The binder covers a mostly helical surface of DnaA, the chromosomal replication initiation ATPase of Sphingopyxis, along with the connecting loops and a stretch near the start of the sequence. It is an antibody Fv, and each trial changes the best design so far, the incumbent. Every structure and binding outcome here is computed, not measured.

Target sequence: MIPTWYTPPPYIAITDRELVAHIARVHSMTAADLIGPAKHRAVCIVRWRAMKALRDKGRSLSSIARTFNRDHSSVSYALRRAG

Starting design: VH: QVQLQESGAELVRPGASVKLSCKASGYIIAEYGTNWVKQRPGQGLEWIGNIVPDIDYTNYNQKFKDKATLTVDKSSNTAYIQLSSPTSEDSAVYYCTRFDPYTAYWGQGTTLTVSA VL: DIQLTQSPALMSASPGEKVTMTCSASSSVSELYWYQQKPRSSPKPWIYLASNLASGVPARFSGSGSGTSYSLTISSMEAEDAATYYCQQHSFSSSTFGGGTKLELK

This is the structural model for those sequences.
Amino acid sequence: MIPTWYTPPPYIAITDRELVAHIARVHSMTAADLIGPAKHRAVCIVRWRAMKALRDKGRSLSSIARTFNRDHSSVSYALRRAG
Amino acid sequence: QVQLQESGAELVRPGASVKLSCKASGYIIAEYGTNWVKQRPGQGLEWIGNIVPDIDYTNYNQKFKDKATLTVDKSSNTAYIQLSSPTSEDSAVYYCTRFDPYTAYWGQGTTLTVSA
Amino acid sequence: DIQLTQSPALMSASPGEKVTMTCSASSSVSELYWYQQKPRSSPKPWIYLASNLASGVPARFSGSGSGTSYSLTISSMEAEDAATYYCQQHSFSSSTFGGGTKLELK
Repeated sequence: MIPTWYTPPPYIAITDRELVAHIARVHSMTAADLIGPAKHRAVCIVRWRAMKALRDKGRSLSSIARTFNRDHSSVSYALRRAG
Repeated sequence: QVQLQESGAELVRPGASVKLSCKASGYIIAEYGTNWVKQRPGQGLEWIGNIVPDIDYTNYNQKFKDKATLTVDKSSNTAYIQLSSPTSEDSAVYYCTRFDPYTAYWGQGTTLTVSA
Repeated sequence: DIQLTQSPALMSASPGEKVTMTCSASSSVSELYWYQQKPRSSPKPWIYLASNLASGVPARFSGSGSGTSYSLTISSMEAEDAATYYCQQHSFSSSTFGGGTKLELK
């Protein structure tokens, strides 16, 4: 069963950055935590979840890489880890 | 609808460990962060820590790391805070809360009184 | 850790007055929230992401700011606005509440 936080409220128009912030906040983090350089295990898991949500929304690896200020290979790795 | 229901007021003697509960309804507590906040009478809000069970993450304010232990029982959908060796300094209202990006859900608060 | 300093700690306003209170951060914060708390009640979400009103908050309230400097404004004080207001930032490593601004009806 998919987590309830995976689908933001349907009445809110949501940009890619807003989706990242939503996923971060429900895990008690911020978009800045996920976009930034932190390597703590919990942050990496949530960062990968946010990247996967953007991928499922149809975003390219390059678009996701720009959103997270990361290279394409880092995003590819994260998507394999997120499942 | 999302609700957080906290346990009732507690009166304890110094040193008698106490465990306060926060039962979630309307969502699966393990999927979200649960934060605990302390407020002494007439004073401001102090963040104690959070727990995010699905990612095995618990984080504490350094001030509280030797005082508080946060846990979640997934089967009862309930978060807990355990306070070790309570003193009068621990007398306060304790809130559980879930922070969403557009709102926040707060329990009603549990008043803990540690007798002198 | 990021410290949030709210000013003033205590203020009064008559009905109809404009009210402004501030929240200053010791370093830049990415997301800032405001809560309203009345006696014997839990805090209520009031302003999210610095400038957006939470559900049910009257339009006379507004929030602004970025980086290290934030404010909450009431365009015209009402008796029901007497309360304590807290700002908050949160990150994976820590969370901080400001010390609060107590707003009283004059």

The prefixes H: and L: mark the binder's heavy and light chains, and target residues have no prefix. Numbering runs sequentially along each chain, without an antibody numbering scheme.

## Trial 1: H:Gly33 and H:Tyr102

Do H:Gly33Phe and H:Tyr102Gly reduce the binder's affinity for the target? Yes, predicted affinity drops sharply.

H:Gly33 makes a backbone hydrogen bond with Val26, while H:Tyr102 only grazes Pro9 and His22. The variant cannot be placed reliably on the target. A phenyl ring may be too bulky where the backbones meet, though losing the tyrosine could also matter.

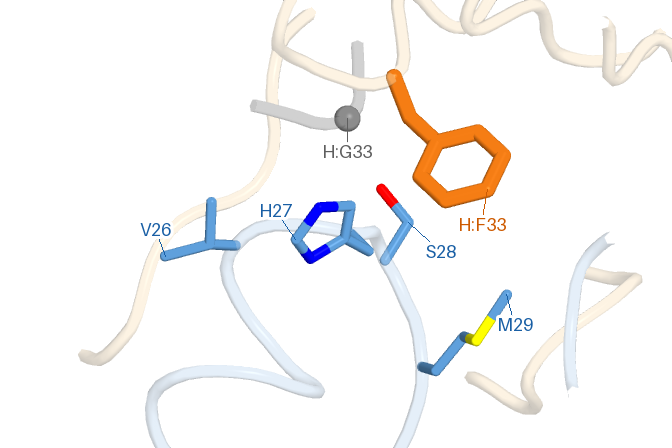
H:Gly33Phe beside Val26, His27, Ser28 and Met29, with the old side chain gray, the new one orange and target residues blue. These views use one predicted model apiece and draw its polar contacts as dashes; the text goes by what most predictions agree on, which may be fewer bonds.

## Trial 2: H:Tyr32 and H:Gly33

What's the binding outcome of H:Tyr32Trp with H:Gly33Ala? A predicted improvement, and both changes carry forward.

Tryptophan keeps the tyrosine's hydrogen bond to Thr4 and its packing against Trp5 and Val26. Alanine preserves the backbone bond to Val26 and adds contact with His27 and Ser28. Its methyl group plausibly fills a small gap, but either change could be responsible.

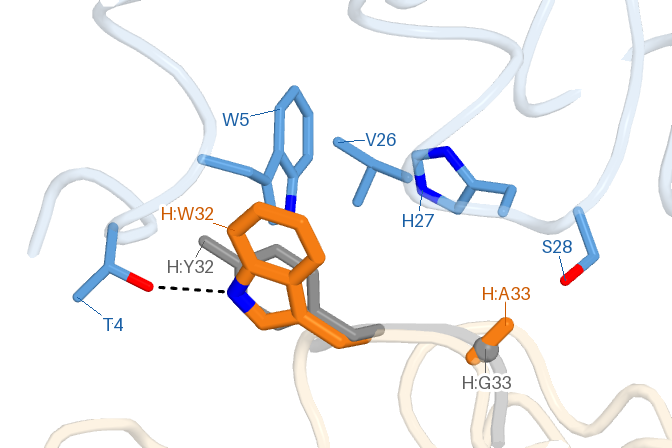
H:Tyr32Trp and H:Gly33Ala with Thr4, Trp5, Val26, His27 and Ser28.

## Trial 3: L:Asn52 and L:Phe92

What happens to affinity when L:Asn52Arg and L:Phe92Tyr are introduced? Computed affinity rises, making this the incumbent.

L:Asn52 has no stable contact, whereas the longer, positive arginine forms a salt bridge with Glu18. Tyrosine, like phenylalanine, lies against Met29, Asp33, Ala38, His40 and Val43, its backbone bonded to Asp33. The salt bridge is the visible difference, although it is not tested alone.

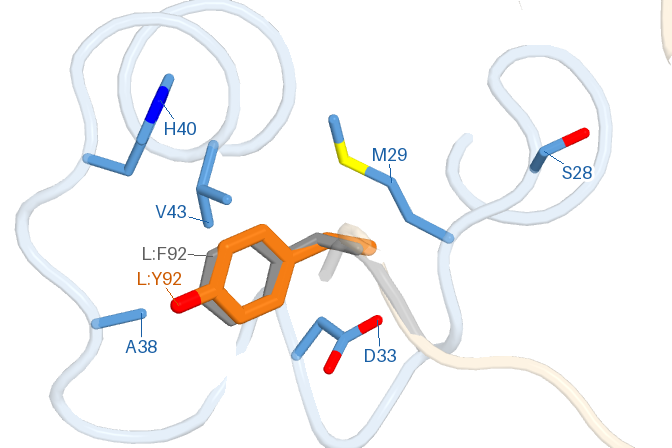
L:Phe92Tyr among Met29, Asp33, Ala38, His40 and Val43.

## Trial 4: H:Tyr57 and L:Tyr33

Do H:Tyr57Arg and L:Tyr33Phe weaken or strengthen the association? They are predicted to weaken it greatly.

Arginine trades the ring's packing against Met29, His40 and Ala42 for hydrogen bonds to the backbone of His27 and Ser28. Without its hydroxyl, L:Phe33 no longer rests on Arg25, and L:His90 also lets go of Ser28. The new bonds apparently cannot repay these losses.

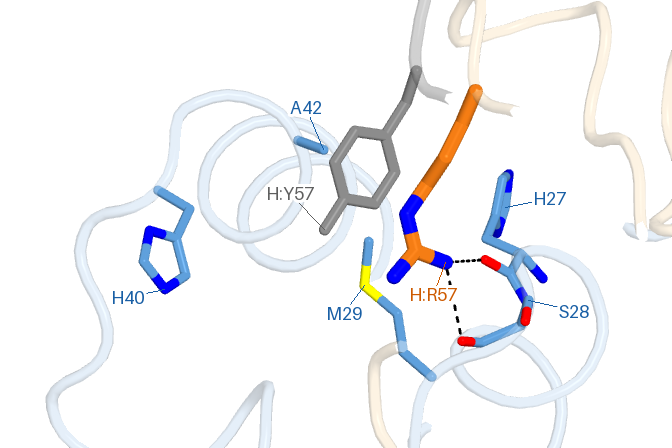
H:Tyr57Arg with His27, Ser28, Met29, His40 and Ala42.

## Trial 5: H:Tyr57 and H:Phe99

True or false: the variant with H:Tyr57Pro and H:Phe99Leu binds less tightly than the incumbent? True, it is expected to bind far less tightly.

Proline gives up the tyrosine's contacts with Met29, His40 and Ala42, while leucine still touches Arg25 as phenylalanine does. That casts suspicion on the proline, though light-chain contacts also rearrange.

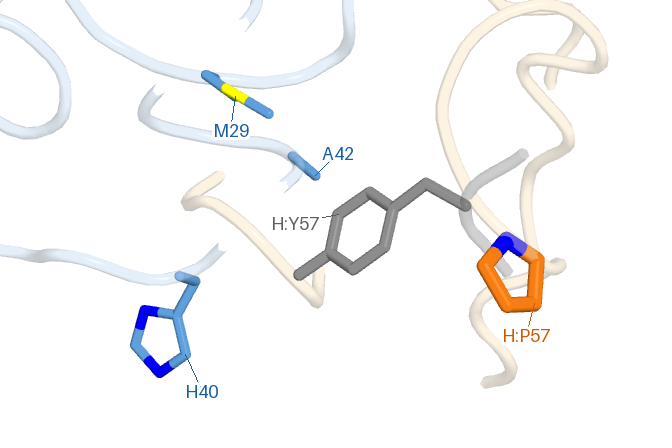
H:Tyr57Pro with Met29, His40 and Ala42.

## Trial 6: H:Tyr57 and L:Arg52

Is H:Tyr57Lys with L:Arg52Asn deleterious to binding? Yes, severely so in the prediction.

The pair removes both the ring beside Met29, His40 and Ala42 and the arginine that pairs with Glu18. No trustworthy bound structure emerges, so the new contacts are unknown.

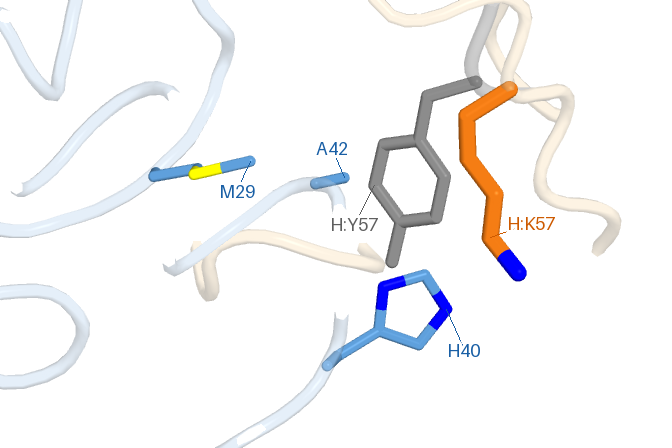
H:Tyr57Lys laid onto the incumbent's pose, with Met29, His40 and Ala42.

## Trial 7: L:Ser30 and L:Glu31

Do L:Ser30Gln and L:Glu31Ser reduce affinity? Yes, modelled affinity decreases steeply.

Glutamine settles against Ala32, which L:Ser30 only brushes. However, L:Glu31 packs against Thr30 and hydrogen bonds to the Ala31 backbone, and its replacement seems too short for that job, merely skimming Thr30. L:His90 also loses its bond to the Ser28 backbone.

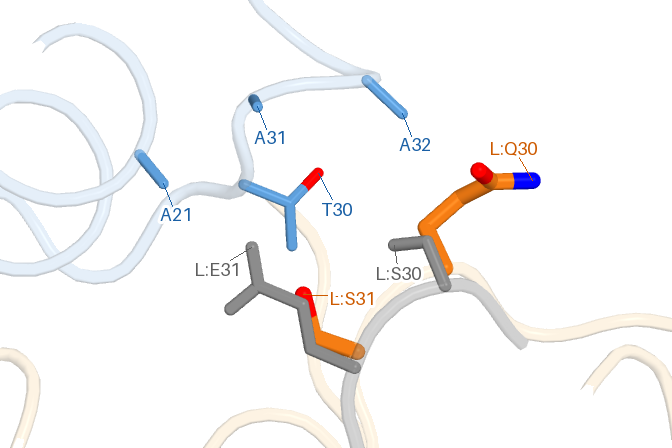
L:Glu31Ser and L:Ser30Gln with Thr30, Ala31 and Ala32.

## Trial 8: L:Arg52 and L:Tyr92

What's the binding outcome of L:Arg52Tyr with L:Tyr92Asn? A large predicted reduction.

Neither new residue holds a steady contact, so the Glu18 salt bridge and the broad packing around Met29 both disappear. The binder shifts on the target: L:Glu31 picks up a salt bridge with Arg25, but H:Glu31 loses Pro3 and Thr4.

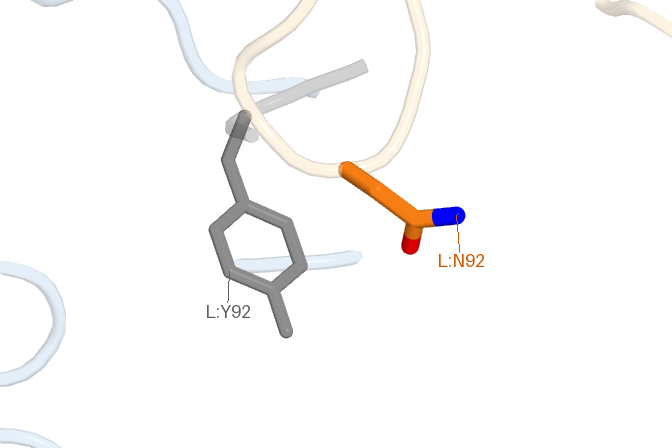
L:Tyr92Asn, with the incumbent laid onto the variant's pose and no target residue near enough to draw.

## Trial 9: H:Ile55 and L:Tyr92

What happens to affinity with H:Ile55Asn and L:Tyr92Gly? Predicted affinity falls a long way.

H:Ile55 rests on nonpolar Ala42 and Ile45, probably a poor setting for an amide. Glycine has no side chain to cover the patch under L:Tyr92. The variant's placement is too uncertain to check either explanation.

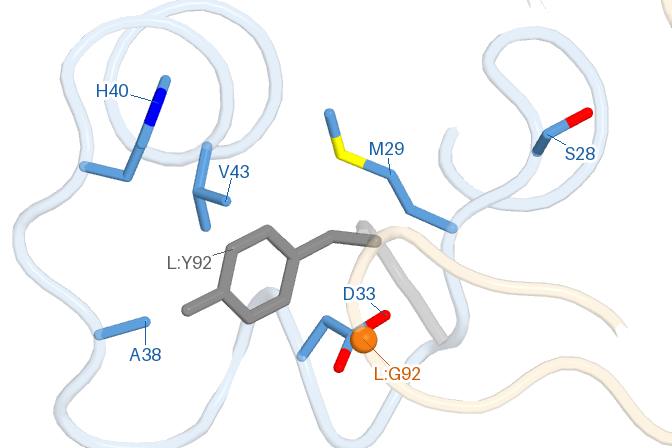
L:Tyr92Gly laid onto the incumbent's pose, with Met29, Asp33, His40 and Val43.

## Trial 10: H:Asp54 and H:Asp100

Do H:Asp54Tyr and H:Asp100Glu weaken or strengthen the association? They greatly weaken it, as modelled.

H:Asp54 hardly reaches Arg49, whereas tyrosine contacts Pro3 and hydrogen bonds to His27. H:Glu100 retains the backbone bond to Arg25. Yet H:Val52 loses His27, H:Pro101 loses Arg25, and L:His90 loses its bond to Ser28, suggesting that the new contacts come at the expense of established ones.

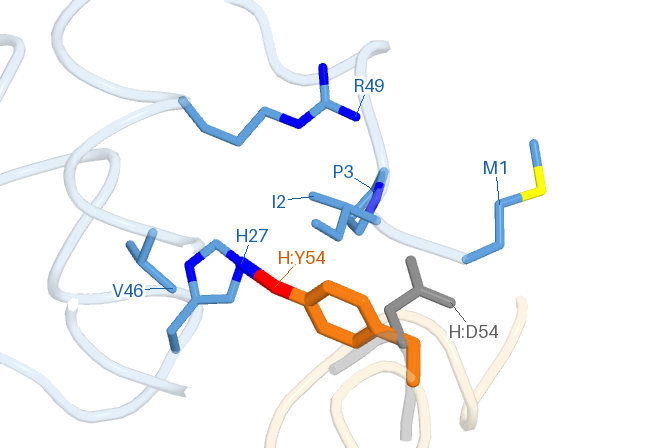
H:Asp54Tyr with Pro3, His27, Val46 and Arg49.

## Trial 11: H:Phe99 and L:Ser30

True or false: H:Phe99Ile with L:Ser30Tyr binds less tightly than the incumbent? True, predicted binding is weaker.

Isoleucine scarcely meets Arg25, where phenylalanine packs against it. L:Tyr30 gains contact with Ala32 and L:Tyr33 gains a hydrogen bond to Arg25, but these additions do not seem to compensate.

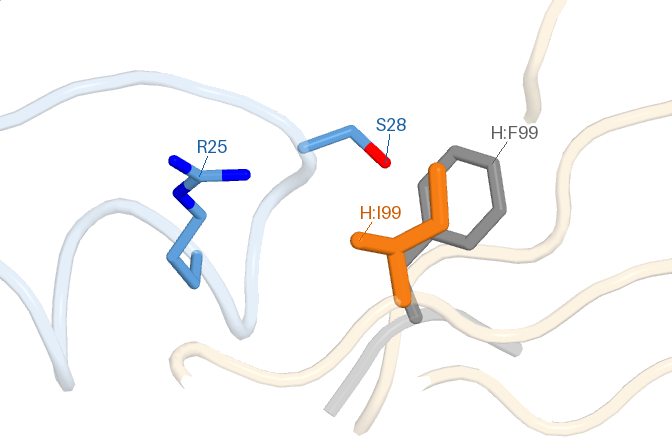
H:Phe99Ile with Arg25 and Ser28.

## Trial 12: H:Asp54, H:Ile55 and L:Ser91

Are H:Asp54Thr, H:Ile55Gln and L:Ser91Ile deleterious to binding? Yes, they are predicted to be highly deleterious.

H:Asp54 and L:Ser91 make only glancing contacts in the incumbent, while H:Ile55 sits on Ala42 and Ile45. A polar amide may again be unwelcome there, but without a dependable structure the cause stays open.

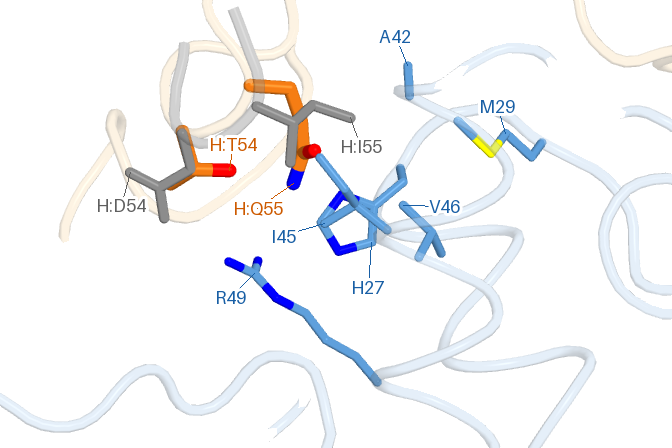
H:Ile55Gln and H:Asp54Thr with His27, Ala42, Ile45 and Arg49.

## Trial 13: H:Phe99 and L:Tyr92

Do H:Phe99Trp and L:Tyr92Ile reduce affinity? Yes, computed affinity decreases dramatically.

Tryptophan still lies against Arg25. Isoleucine keeps Met29, Asp33 and Val43 but misses Ala38 and His40, and H:Tyr57 loses Met29. Hydrophobicity alone may not replace the reach of a ring, although the bulkier tryptophan could share the blame.

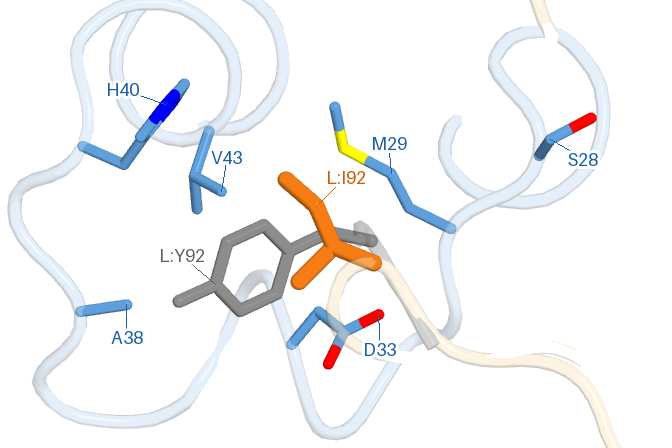
L:Tyr92Ile with Met29, Asp33, Ala38, His40 and Val43.

## Trial 14: H:Ile55, H:Phe99 and H:Pro101

What's the binding outcome of H:Ile55Leu, H:Phe99Glu and H:Pro101Leu? A computed improvement, and all three join the incumbent.

H:Leu55 keeps Ala42 and Ile45, adding contact with His27 and a backbone hydrogen bond to Arg41. H:Glu99 preserves the packing against Arg25 and answers its positive charge with a salt bridge. H:Leu101 leaves Arg25, keeps His22 and extends to Glu18 and Ala21. L:Tyr35 and L:His90 also engage Arg25, though the latter loses its Ser28 bond. Charge pairing is an appealing explanation, but the changes arrive together.

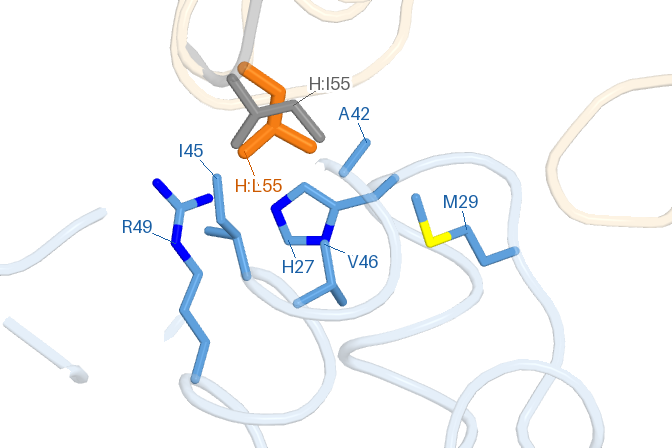
H:Ile55Leu with His27, Ala42 and Ile45.

## Trial 15: H:Tyr27 and H:Asp54

What happens to affinity when H:Tyr27His and H:Asp54Ala are introduced? It is predicted to fall.

H:Tyr27 only grazes Thr4, as H:Asp54 does Arg49, and neither replacement makes a stable contact. Such faint contacts do not readily explain the decline.

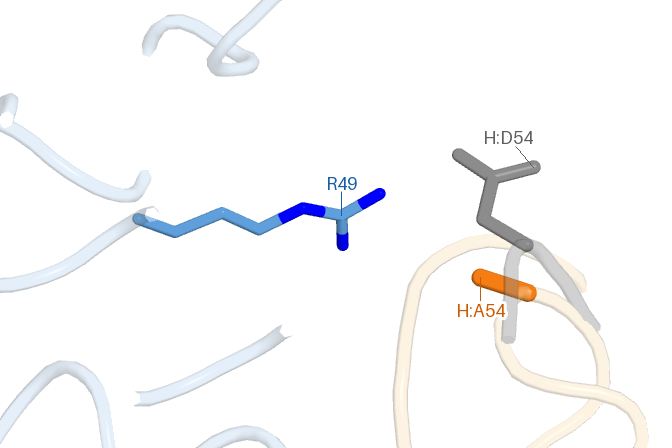
H:Asp54Ala with Arg49.

## Trial 16: H:Asn50, H:Asp54 and H:Tyr57

Do H:Asn50Tyr, H:Asp54Arg and H:Tyr57Arg weaken or strengthen the association? They are expected to weaken it severely.

A large ring replaces an asparagine that just reaches Ser28, and the ring against Met29, His40 and Ala42 is removed. H:Arg54 could also repel Arg49, though that is conjecture because no convincing complex is obtained.

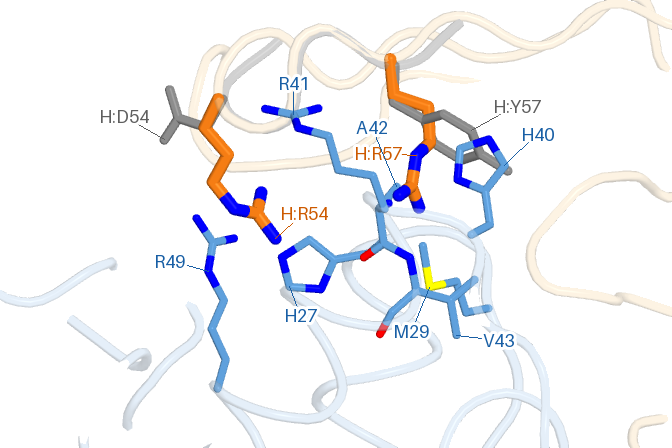
H:Tyr57Arg and H:Asp54Arg laid onto the incumbent's pose, with Met29, His40, Ala42 and Arg49.

## Trial 17: H:Leu55 and L:His90

True or false: H:Leu55Ile with L:His90Gln binds less tightly than the incumbent? False; predicted binding is roughly equal, and the incumbent stays.

Isoleucine loses His27 but retains Arg41, Ala42 and Ile45. Glutamine gives up packing against Met29 and Thr30, yet keeps histidine's hydrogen bonds to Arg25 and the Met29 backbone and adds one to the Ser28 backbone. Both look like workable substitutes, unless opposing effects cancel.

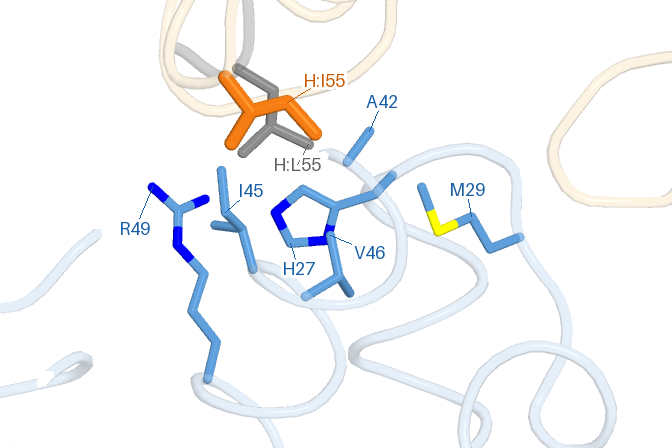
H:Leu55Ile with His27, Ala42 and Ile45.

## Trial 18: H:Tyr57 and L:Tyr92

Is H:Tyr57Asn with L:Tyr92Lys deleterious to binding? Yes, according to the prediction.

Asparagine holds only Ala42 and lysine barely reaches Asp33, so neither covers Met29 and His40 as the tyrosines do. Several contacts with Arg25 also vanish, although L:Glu31 gains a salt bridge to it.

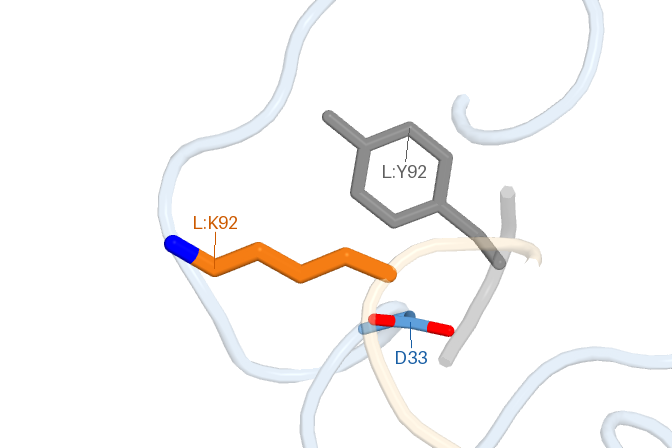
L:Tyr92Lys with Asp33, the incumbent laid onto the variant's pose.

## What this target wants

The best design comes from trial 14, with a confidently modelled interface and far better predicted binding than the start. It carries H:Tyr32Trp, H:Gly33Ala, H:Ile55Leu, H:Phe99Glu, H:Pro101Leu, L:Asn52Arg and L:Phe92Tyr.

Final design: VH: QVQLQESGAELVRPGASVKLSCKASGYIIAEWATNWVKQRPGQGLEWIGNIVPDLDYTNYNQKFKDKATLTVDKSSNTAYIQLSSPTSEDSAVYYCTREDLYTAYWGQGTTLTVSA VL: DIQLTQSPALMSASPGEKVTMTCSASSSVSELYWYQQKPRSSPKPWIYLASRLASGVPARFSGSGSGTSYSLTISSMEAEDAATYYCQQHSYSSSTFGGGTKLELK

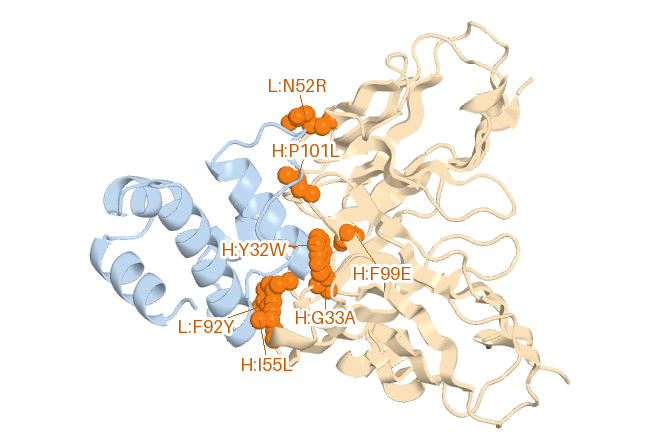
The final complex, with the target pale blue, the binder pale orange and side chains that differ from the start as orange spheres.

Every trial combines changes, so preferences at single positions are inferences. The predictions favor aromatic rings at H:57 and L:92, covering Met29 and His40, and leucine or isoleucine at H:55 against Ala42 and Ile45. They also favor complementary charges: H:Glu99 for Arg25, supported by a hydrogen-bonding histidine or glutamine at L:90, and L:Arg52 for Glu18, with H:Leu101 packing alongside. Around Val26 they favor a small H:Ala33 next to an aromatic H:Trp32, while H:Glu31 holds Thr4 and L:Glu31 holds the Ala31 backbone.

The predictions disfavor a bulky ring at H:33, polar amides at H:55, nonaromatic residues at H:57 or L:92, and shortening L:Glu31. Every variant replacing H:Asp54 also fares worse, so even a residue that hardly touches the target may be worth keeping.